# An antibody Fv against a MaoC-like protein, mutation by mutation

A serine on an arginine-rich loop sat at the centre of this site, touched by both chains of the starting antibody Fv. It belonged to the target, a bacterial MaoC-like domain-containing protein. Nothing was measured at the bench: all structures and effects on binding were computed.

Target sequence: MASSLDAPKAVGFTDTLYFEDVPLQSVFTSSGRTITEADVTTFAGLSGDYNMLHVDEEFASQTPFGGRIAHGLLILSIASGLTTRLPVLTALQPSLLGMTSVSCSWPAPTKIGDTIRVDLTFESAKLTRSGSRGIVTERRVALNQAGAVVLDSQWELLVARRPENRP

Starting Fv: VH: QVQLQQSGPEVVKPGASVKMSCKASGYTFTDQLMHWVRQKPGQGLDWIGYIYPKNGDTDYDEKFKGKATLTSDTSTSTAYMELSSLRSEDTAVYYCARVDTKILLISGFGYWGQGTLVTVSS VL: DIVMTQSPDSLAVSLGERVTMNCKSSQSLRLLDYLPDVLAWYQQKPGQSPKLLIYWGSTRESGVPDRFSGSGSGTDFTLTISSVQAEDVAVYYCQQDKGDITFGGGTKLEIK

Backbone model:
């Protein structure tokens, strides 16, 4: 464009969301992500976690799992990535002040070849007493292709209020 | 040009009630909590409570529950505080205040009214 | 409730002197390790409303002269005036915003 001065106005999910905009009780579902051998091998290299359950098929096939399983922390990391690209979280990113805690469990293992999807729910949103910021609690649940829960997590975030009009 | 303009001084007798006002301008009244703070003569600052004009929600410090009642009128952009069963120890300057939200987070009250002196005397 | 304790209660100094006053909280005011403390300082000149001076423990509000600085972290905070001016005669209050809202008792600054 010879001018570039006429950028189109954003509509919908391209707008920044603030504490006031958090859509309580709505469920947002990510795309699916197949967990590959490359994912597990790369995470072992990145993390240094070469436990035989993740890297030795002969050993792992002798366990009740029947084969190698993905690291629990790999599944948490991939679930984070799947939800980060949801339009609602992309729109909230500029207002995120920080994450105060994550708690999680892995009710079922994830095997190489499994496909996971993440359901994100905003469970609560409360202003601090001053009203300068908000506390948002999210639940993120990863399910495999069989509907089993492979990750159940709760995320506590500090989120900014909408700024007053400023230059 | 956020401005908080408070009502004038009050002289009242023990046992009476008083209702004071804080008129806001220069911002969207319903978007911000309005806080109230007491300062007894020669003493420090005590947080009383807030009202959220958007929905009428209030919260109070425990020692002001039953003493202070916070209301607002969105059509006039005015917050009100009523103090009941006044005693001589309620003699104080009462301020309205709000936080500054120009930057993502400012920890503190950036805007204050000029204060309303309430004198309780027999 | 987080208790805020200021010291000293008052002090008197000559013009141009450096002044330090302290604020202690009964709990850490850190929200997260990488976020600032939720601690503010106010100046209240005689007959006036409080004026926000410092927020986040050390960040000056717009229009506040460079001679004012905040320092400290966690539970111990300091307001410093590097060269006291006549117009700095005031009571100075600290205030926390971690969960509830509480103020310190104040430090009164006078000129000798």
């Amino acid at each position: 464009m010879a001018s570039s001065l006429d950028a189109p106005k954003a509509v919908g999910f391209t707008d920044t969301l603030y504490f006031e905009d958090v859509p309580l009780q709505s469920v947002f579902t990510s795309s699916g992500r197949t967990i590959t051998e490359a994912d597990v091998t790369t995470f072992a290299g990145l993390s240094g976690d070469y436990n035989m359950l993740h890297v030795d098929e002969e050993f792992a096939s002798q366990t009740p799992f029947g084969g190698r399983i993905a690291h629990g922390l790999l599944i948490l990391s991939i679930a984070s990535g799947l939800t980060t690209r949801l339009p609602v979280l992309t729109a909230l990113q500029p207002s995120l002040l920080g994450m105060t805690s994550v708690s999680c469990s892995w009710p079922a293992p994830t095997k190489i070849g499994d496909t996971i999807r993440v359901d994100l729910t905003f469970e609560s949103a409360k202003l601090t007493r001053s009203g300068s910021r908000g506390i948002v609690t999210e639940r993120r649940v990863a399910l495999n292709q069989a509907g089993a829960v492979v990750l159940d997590s709760q995320w506590e975030l500090l989120v900014a209020r909408r700024p007053e009009n400023r230059p | 040009q956020v401005q908080l303009q408070q009502s004038g001084p009050e002289v009242v007798k023990p046992g009476a009630s008083v209702k004071m006002s804080c008129k806001a301008s220069g911002y969207t009244f319903t978007d911000q909590l309005m806080h109230w703070v007491r300062q007894k003569p020669g003493q420090g600052l005590d947080w009383i409570g807030y009202i959220y004009p958007k929905n009428g929600d209030t919260d109070y410090d425990e020692k002001f529950k039953g003493k202070a009642t916070l209301t607002s009128d969105t059509s006039t952009s005015t917050a009100y505080m009523e103090l009941s069963s006044l005693r001589s120890e309620d003699t104080a300057v009462y301020y309205c205040a709000r936080v500054d939200t120009k930057i993502l987070l400012i920890s503190g009250f950036g805007y204050w009214g000029q204060g309303t002196l309430v004198t309780v005397s027999s | 409730d987080i208790v805020m304790t200021q010291s000293p209660d008052s002090l008197a100094v000559s013009l141009g002197e450096r002044v330090t006053m302290n604020c202690k909280s009964s709990q850490s005011l850190r929200l997260l390790d990488y976020l600032p403390d939720v601690l503010a300082w106010y100046q209240q000149k005689p007959g006036q409303s409080p004026k926000l001076l410092i927020y986040w423990g050390s960040t000056r509000e717009s229009g506040v002269p460079d001679r004012f600085s905040g320092s400290g972290s966690g539970t111990d905070f300091t307001l410093t005036i590097s060269s006291v001016q006549a117009e700095d005669v005031a009571v100075y209050y600290c205030q926390q915003d971690k969960g509830d809202i509480t103020f310190g008792g104040g430090t009164k600054l006078e000129i000798k």

Numbering runs sequentially along each chain rather than by an antibody scheme. Residues labelled heavy or light belong to the Fv. The central serine was target Ser130, and the site also took in a strand around target Leu97 and a tail bearing target Glu164 and Arg166. Each mutant was built on and compared with the incumbent, the best design so far.

## Light Tyr34Leu

In CDR-L1, light Tyr34 lay against target Gly98 and hydrogen-bonded to the backbone of target Met99. With leucine there, computed binding was about the same, and the incumbent stayed. Leucine made no lasting contact, suggesting that the tyrosine's interactions contributed little.

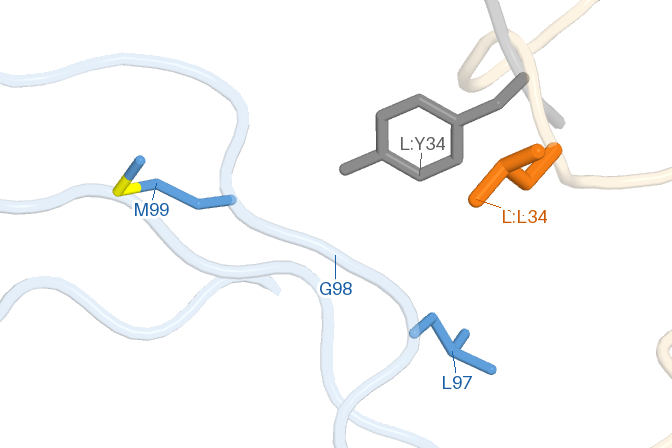
Light Tyr34Leu, with the old side chain in gray, the new one in orange, and target Leu97, Gly98 and Met99 in blue. Here and below, any dashes link polar atoms that lie close in one sampled model; the text goes by what most predictions agree on, which may be fewer bonds.

## Heavy Tyr27Phe and heavy Ile106Phe

Heavy Tyr27 in CDR-H1 grazed target Glu164, and heavy Ile106 in CDR-H3 grazed target Ser132. The double mutant came out level in the prediction and was not kept. Both phenylalanines remained marginal contacts, which may explain the indifference.

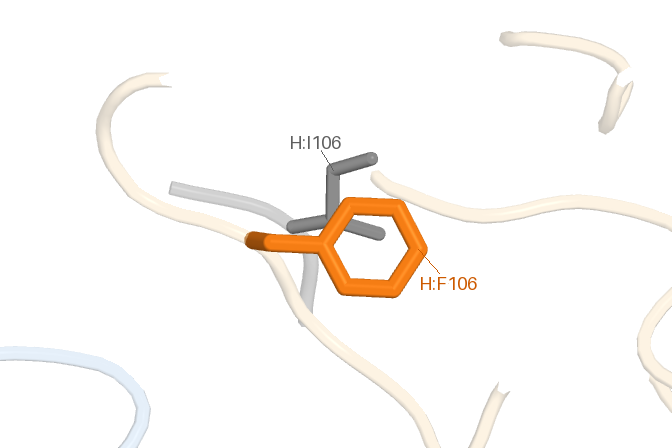
Heavy Ile106Phe, with no target residue near enough to draw.

## Light Asp97Thr

Light Asp97 in CDR-L3 hydrogen-bonded to target Ser130 and Ser132, and held target Arg133 through a salt bridge and a backbone hydrogen bond. Threonine sent computed binding sharply down. The Fv could no longer be placed reliably, plausibly because a neutral, branched side chain could not replace the carboxylate.

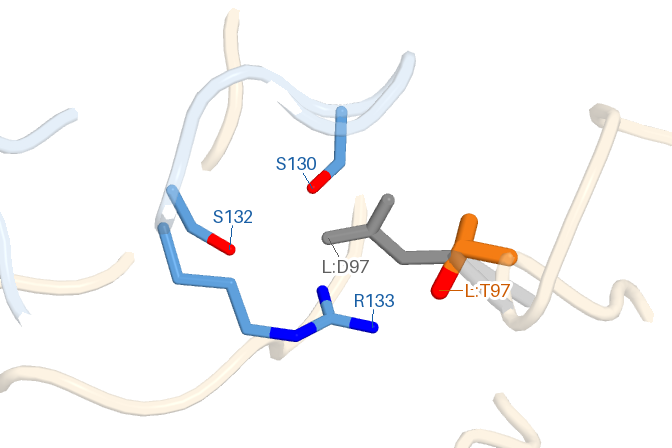
Light Asp97Thr with target Ser130, Ser132 and Arg133.

## Heavy Leu104Phe and light Asp97Val

Heavy Leu104 in CDR-H3 only brushed target Leu97, while light Asp97 engaged the target's loop serines and Arg133. This mutant was a far poorer predicted binder, without a dependable modelled complex. Losing the carboxylate was the likely cause, although the phenylalanine's share could not be separated.

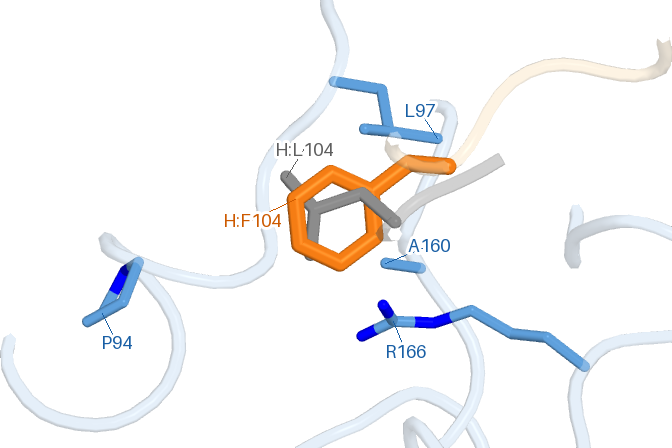
Heavy Leu104Phe with target Pro94, Leu97, Ala160 and Arg166.

## Light Asp97Glu

Glutamate lengthened the acidic side chain that held target Ser130, Ser132 and Arg133. Computed binding hardly moved, so aspartate stayed. Glutamate lost the bond to target Ser132 but retained the others, suggesting that charge mattered more than exact length.

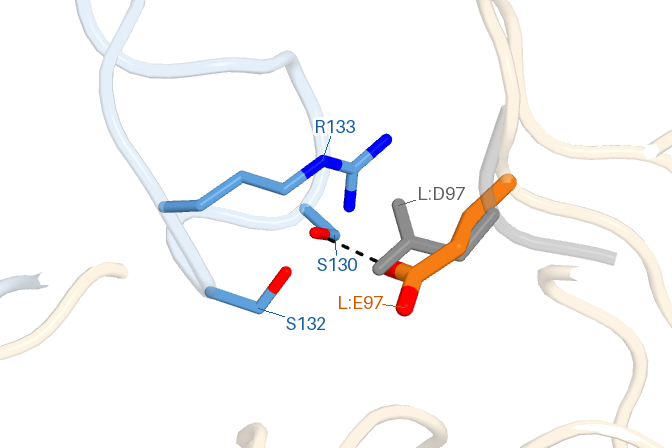
Light Asp97Glu with target Ser130, Ser132 and Arg133.

## Heavy Ile106Lys and light Leu35Ser

Heavy Ile106 skimmed target Ser132, and light Leu35 in CDR-L1 skimmed target Leu97 and Leu158. The pair came out behind in the prediction, with no trustworthy structure to inspect. Either a positive charge near an arginine-rich loop or the loss of a hydrophobic side chain could have been responsible.

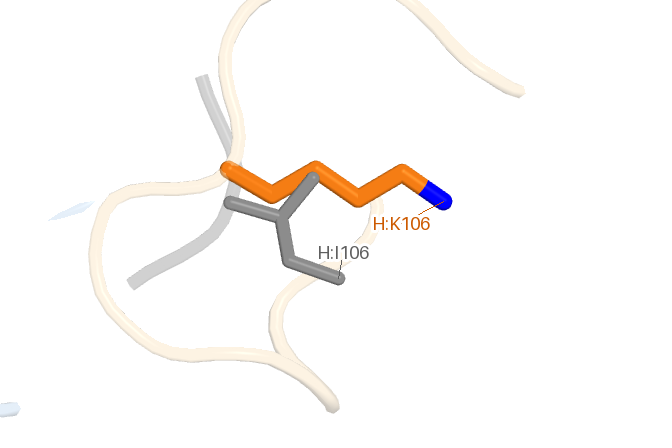
Heavy Ile106Lys, with no target residue within drawing range.

## Heavy Ile103His and heavy Leu104Arg

Within CDR-H3, heavy Ile103 had no persistent target contact, and heavy Leu104 just reached target Leu97. Computed binding went up, and this mutant became the incumbent. The histidine found no steady partner, but the arginine lay along target Leu97 and hydrogen-bonded to the backbone of target Leu96. Its long stem and polar tip seemed suited to that surface, though neither mutation was tested alone.

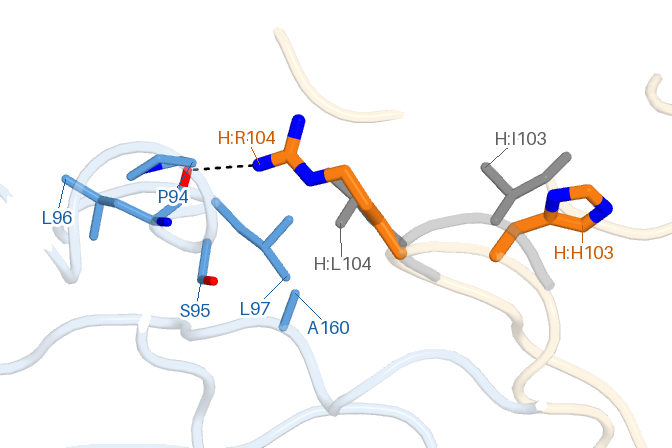
Heavy Leu104Arg and heavy Ile103His with target Pro94, Ser95, Leu96, Leu97 and Ala160.

## Heavy Ile106Gly

In the new incumbent, the backbone of heavy Ile106 hydrogen-bonded to target Ser132. Removing its side chain gave a better predicted binder, which was carried forward. Glycine itself only grazed that serine, but heavy Val99 gained packing against it. Less bulk or more backbone freedom may have let CDR-H3 settle against the target.

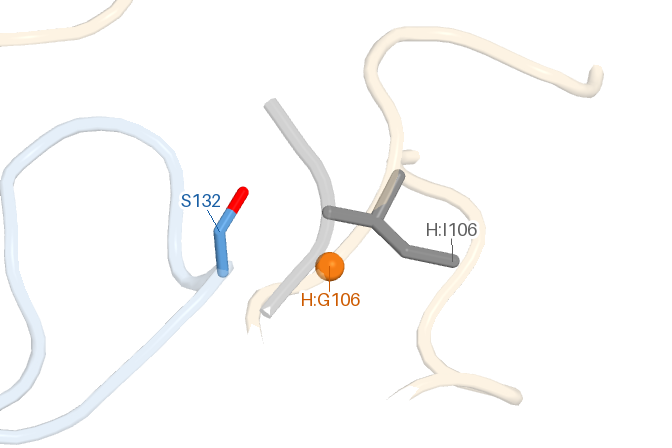
Heavy Ile106Gly with target Ser132.

## Heavy Asp100Tyr and light Leu32Tyr

Heavy Asp100 in CDR-H3 sat near the like charge of target Glu164, and light Leu32 in CDR-L1 rested on target Gly98. With both changed to tyrosine, computed binding fell steeply. Heavy Tyr100 scarcely reached target Glu164, while light Tyr32 packed against target Thr100 instead. The rings may have fitted poorly, but the contacts did not explain so large a loss.

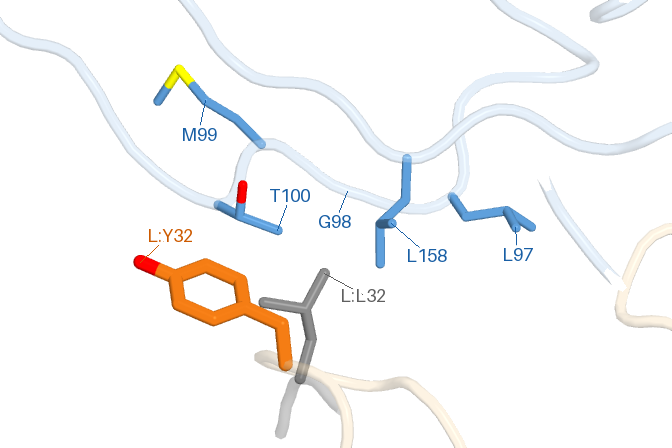
Light Leu32Tyr with target Leu97, Gly98, Met99, Thr100 and Leu158.

## Heavy Tyr50Thr and light Gly99Ala

Heavy Tyr50 in CDR-H2 pressed against target Arg129, which light Gly99 in CDR-L3 touched only faintly. The prediction was essentially a tie, and the incumbent stood. Both new residues merely brushed the arginine, and heavy Leu33 lost its packing against target Leu127 and Gly131. Those contacts were apparently dispensable, or their loss was offset.

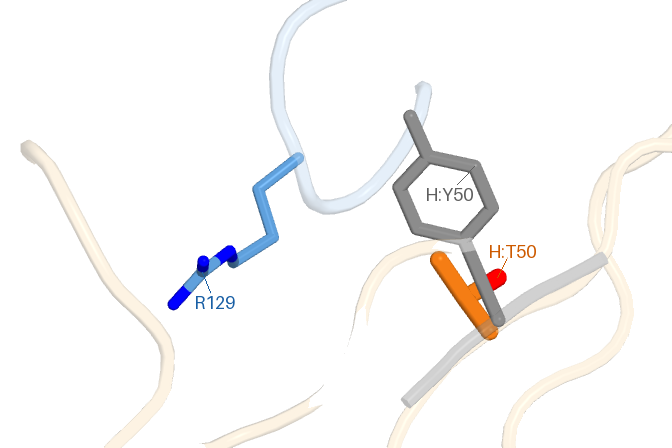
Heavy Tyr50Thr with target Arg129.

## Heavy Asp31Ser

Heavy Asp31 in CDR-H1 used its backbone to hydrogen-bond to target Arg161. Serine left computed binding roughly unchanged and was not adopted. That bond survived, as expected for a main-chain interaction, although heavy Thr101 lost a backbone bond to target Glu164.

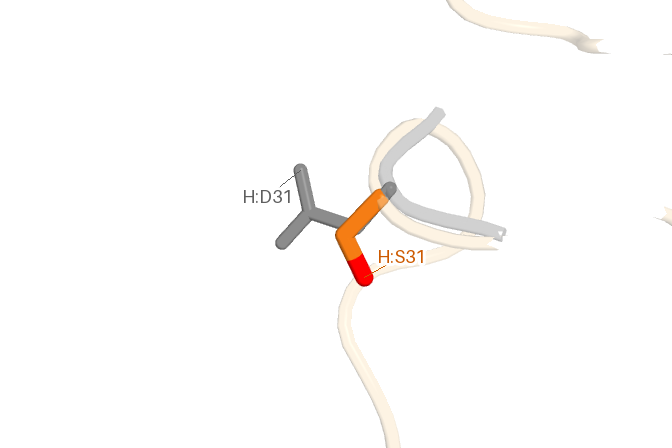
Heavy Asp31Ser, with no target residue close enough to show.

## Heavy Leu105Glu and light Asp97Gln

Heavy Leu105 in CDR-H3 lay at the fringe of target Leu97, Ser132 and Arg133, the last being the salt-bridge partner of light Asp97. The mutant came out far behind in the prediction. Glutamine still bonded to target Ser130 but let go of Ser132 and Arg133. The new glutamate packed against target Leu97 and made a backbone bond to target Arg133, while heavy Arg104 and light Lys98 lost their contacts. The result again fitted a need for an acid at light 97, though either mutation could have contributed.

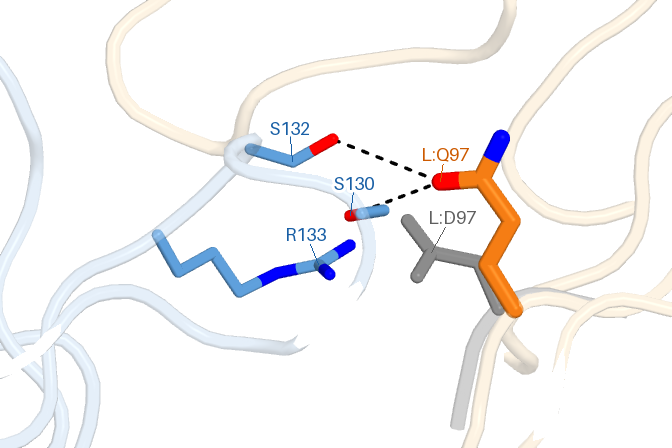
Light Asp97Gln with target Ser130, Ser132 and Arg133.

## Heavy Val99Ile and heavy Lys102Ser

In CDR-H3, heavy Val99 sat against target Ser130 and Ser132, and heavy Lys102 against target Arg166. This pair came out ahead in the prediction and became the incumbent. Both positions kept their partners, and the backbone of heavy Tyr60 regained a hydrogen bond to target Arg129. Fuller packing by isoleucine, removal of a positive charge beside an arginine, or both may have helped.

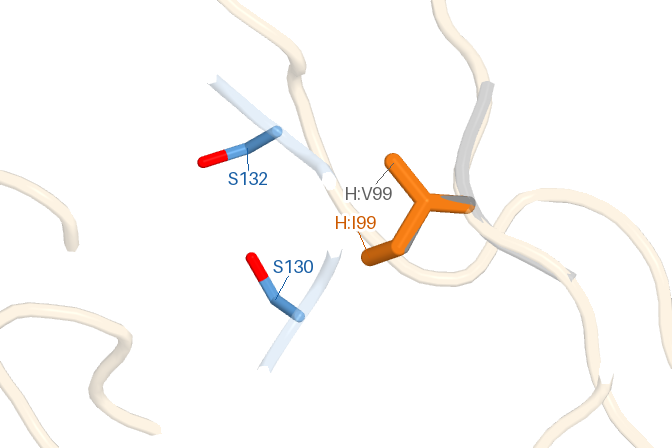
Heavy Val99Ile with target Ser130 and Ser132.

## Heavy Gln32Trp

Heavy Gln32 in CDR-H1 hydrogen-bonded to target Arg161. Tryptophan made a much poorer predicted binder. Its ring lay against target Arg161 and Glu164, but the glutamine's bond disappeared, as did backbone bonds from heavy Thr101 to target Glu164 and from heavy Gly106 to target Ser132. The bulky ring probably displaced CDR-H3.

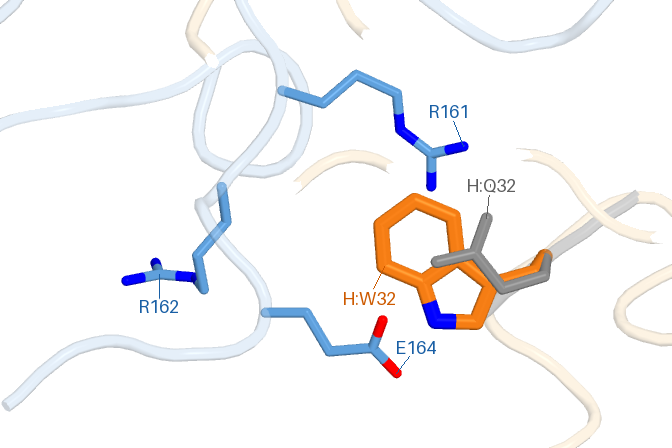
Heavy Gln32Trp with target Arg161, Arg162 and Glu164.

## Heavy Tyr52Phe and heavy Gly106Leu

Heavy Tyr52 in CDR-H2 leaned on target Leu127, and heavy Gly106 shared a main-chain hydrogen bond with target Ser132. Computed binding went down. Phenylalanine preserved the packing, whereas leucine lost the bond. That pointed tentatively to heavy 106, where glycine had already bettered isoleucine.

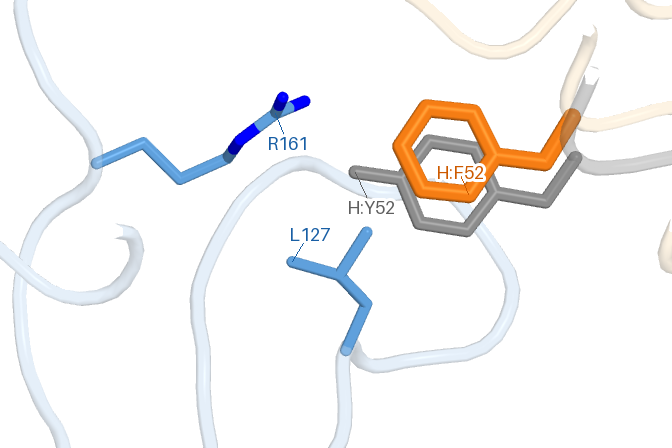
Heavy Tyr52Phe with target Leu127 and Arg161.

## Heavy Asp100Tyr and heavy Arg104Tyr

Heavy Asp100, still near target Glu164, formed a salt bridge with target Arg166 in this incumbent. Heavy Arg104 lay along target Leu97 and bonded to the backbone of target Pro94 and Leu96. The double mutant was a poorer predicted binder. Heavy Tyr100 packed against and hydrogen-bonded to both tail residues, while heavy Tyr104 kept only its packing. The new contacts apparently did not repay the lost salt bridge and backbone bonds.

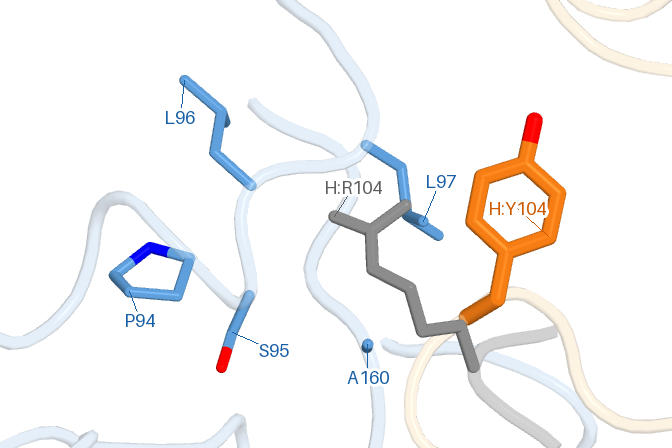
Heavy Arg104Tyr with target Pro94, Ser95, Leu96, Leu97 and Ala160.

## Heavy Ile99Pro

Heavy Ile99 nestled against target Ser130 and Ser132. Proline came out behind in the prediction. It made only glancing contacts, and heavy Tyr60 and Gly106 lost their backbone bonds to the target loop. Its short, constrained ring likely both reduced packing and reshaped CDR-H3.

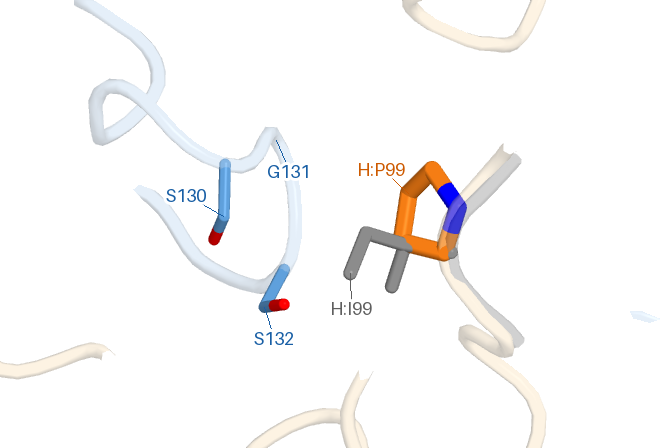
Heavy Ile99Pro with target Ser130, Gly131 and Ser132.

## The resulting design and what the target favored

The best design carried heavy Val99Ile, Lys102Ser, Ile103His, Leu104Arg and Ile106Gly, all in CDR-H3. It was a far better predicted binder than the start, with moderate confidence in its modelled interface.

Final Fv: VH: QVQLQQSGPEVVKPGASVKMSCKASGYTFTDQLMHWVRQKPGQGLDWIGYIYPKNGDTDYDEKFKGKATLTSDTSTSTAYMELSSLRSEDTAVYYCARIDTSHRLGSGFGYWGQGTLVTVSS VL: DIVMTQSPDSLAVSLGERVTMNCKSSQSLRLLDYLPDVLAWYQQKPGQSPKLLIYWGSTRESGVPDRFSGSGSGTDFTLTISSVQAEDVAVYYCQQDKGDITFGGGTKLEIK

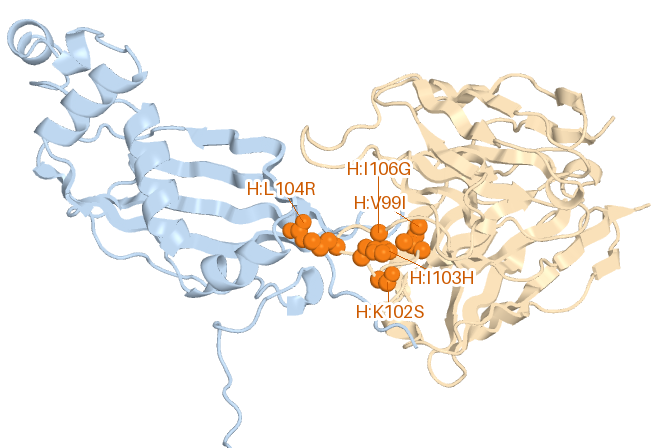
The final complex, with the target in pale blue, the binder in pale orange, and side chains that differ from the start as orange spheres.

Above all, the predictions favored an acid at light 97, facing target Ser130 and Arg133. Aspartate or glutamate served, whereas every mutant with a neutral residue there fell far behind. Against the same loop, they favored a branched hydrophobic residue at heavy 99 and glycine at heavy 106.

Evidence from paired mutations, and therefore less certain, supported arginine at heavy 104 to reach the backbone of target Pro94 and Leu96. It also supported aspartate at heavy 100 and serine at heavy 102 beside target Arg166. Light 34 and heavy 31 and 50 tolerated the replacements tried.

The predictions disfavored tryptophan at heavy 32, proline at heavy 99, and both pairs containing tyrosine at heavy 100. Extra aromatic packing was a poor trade in the model when it cost a salt bridge or backbone hydrogen bonds.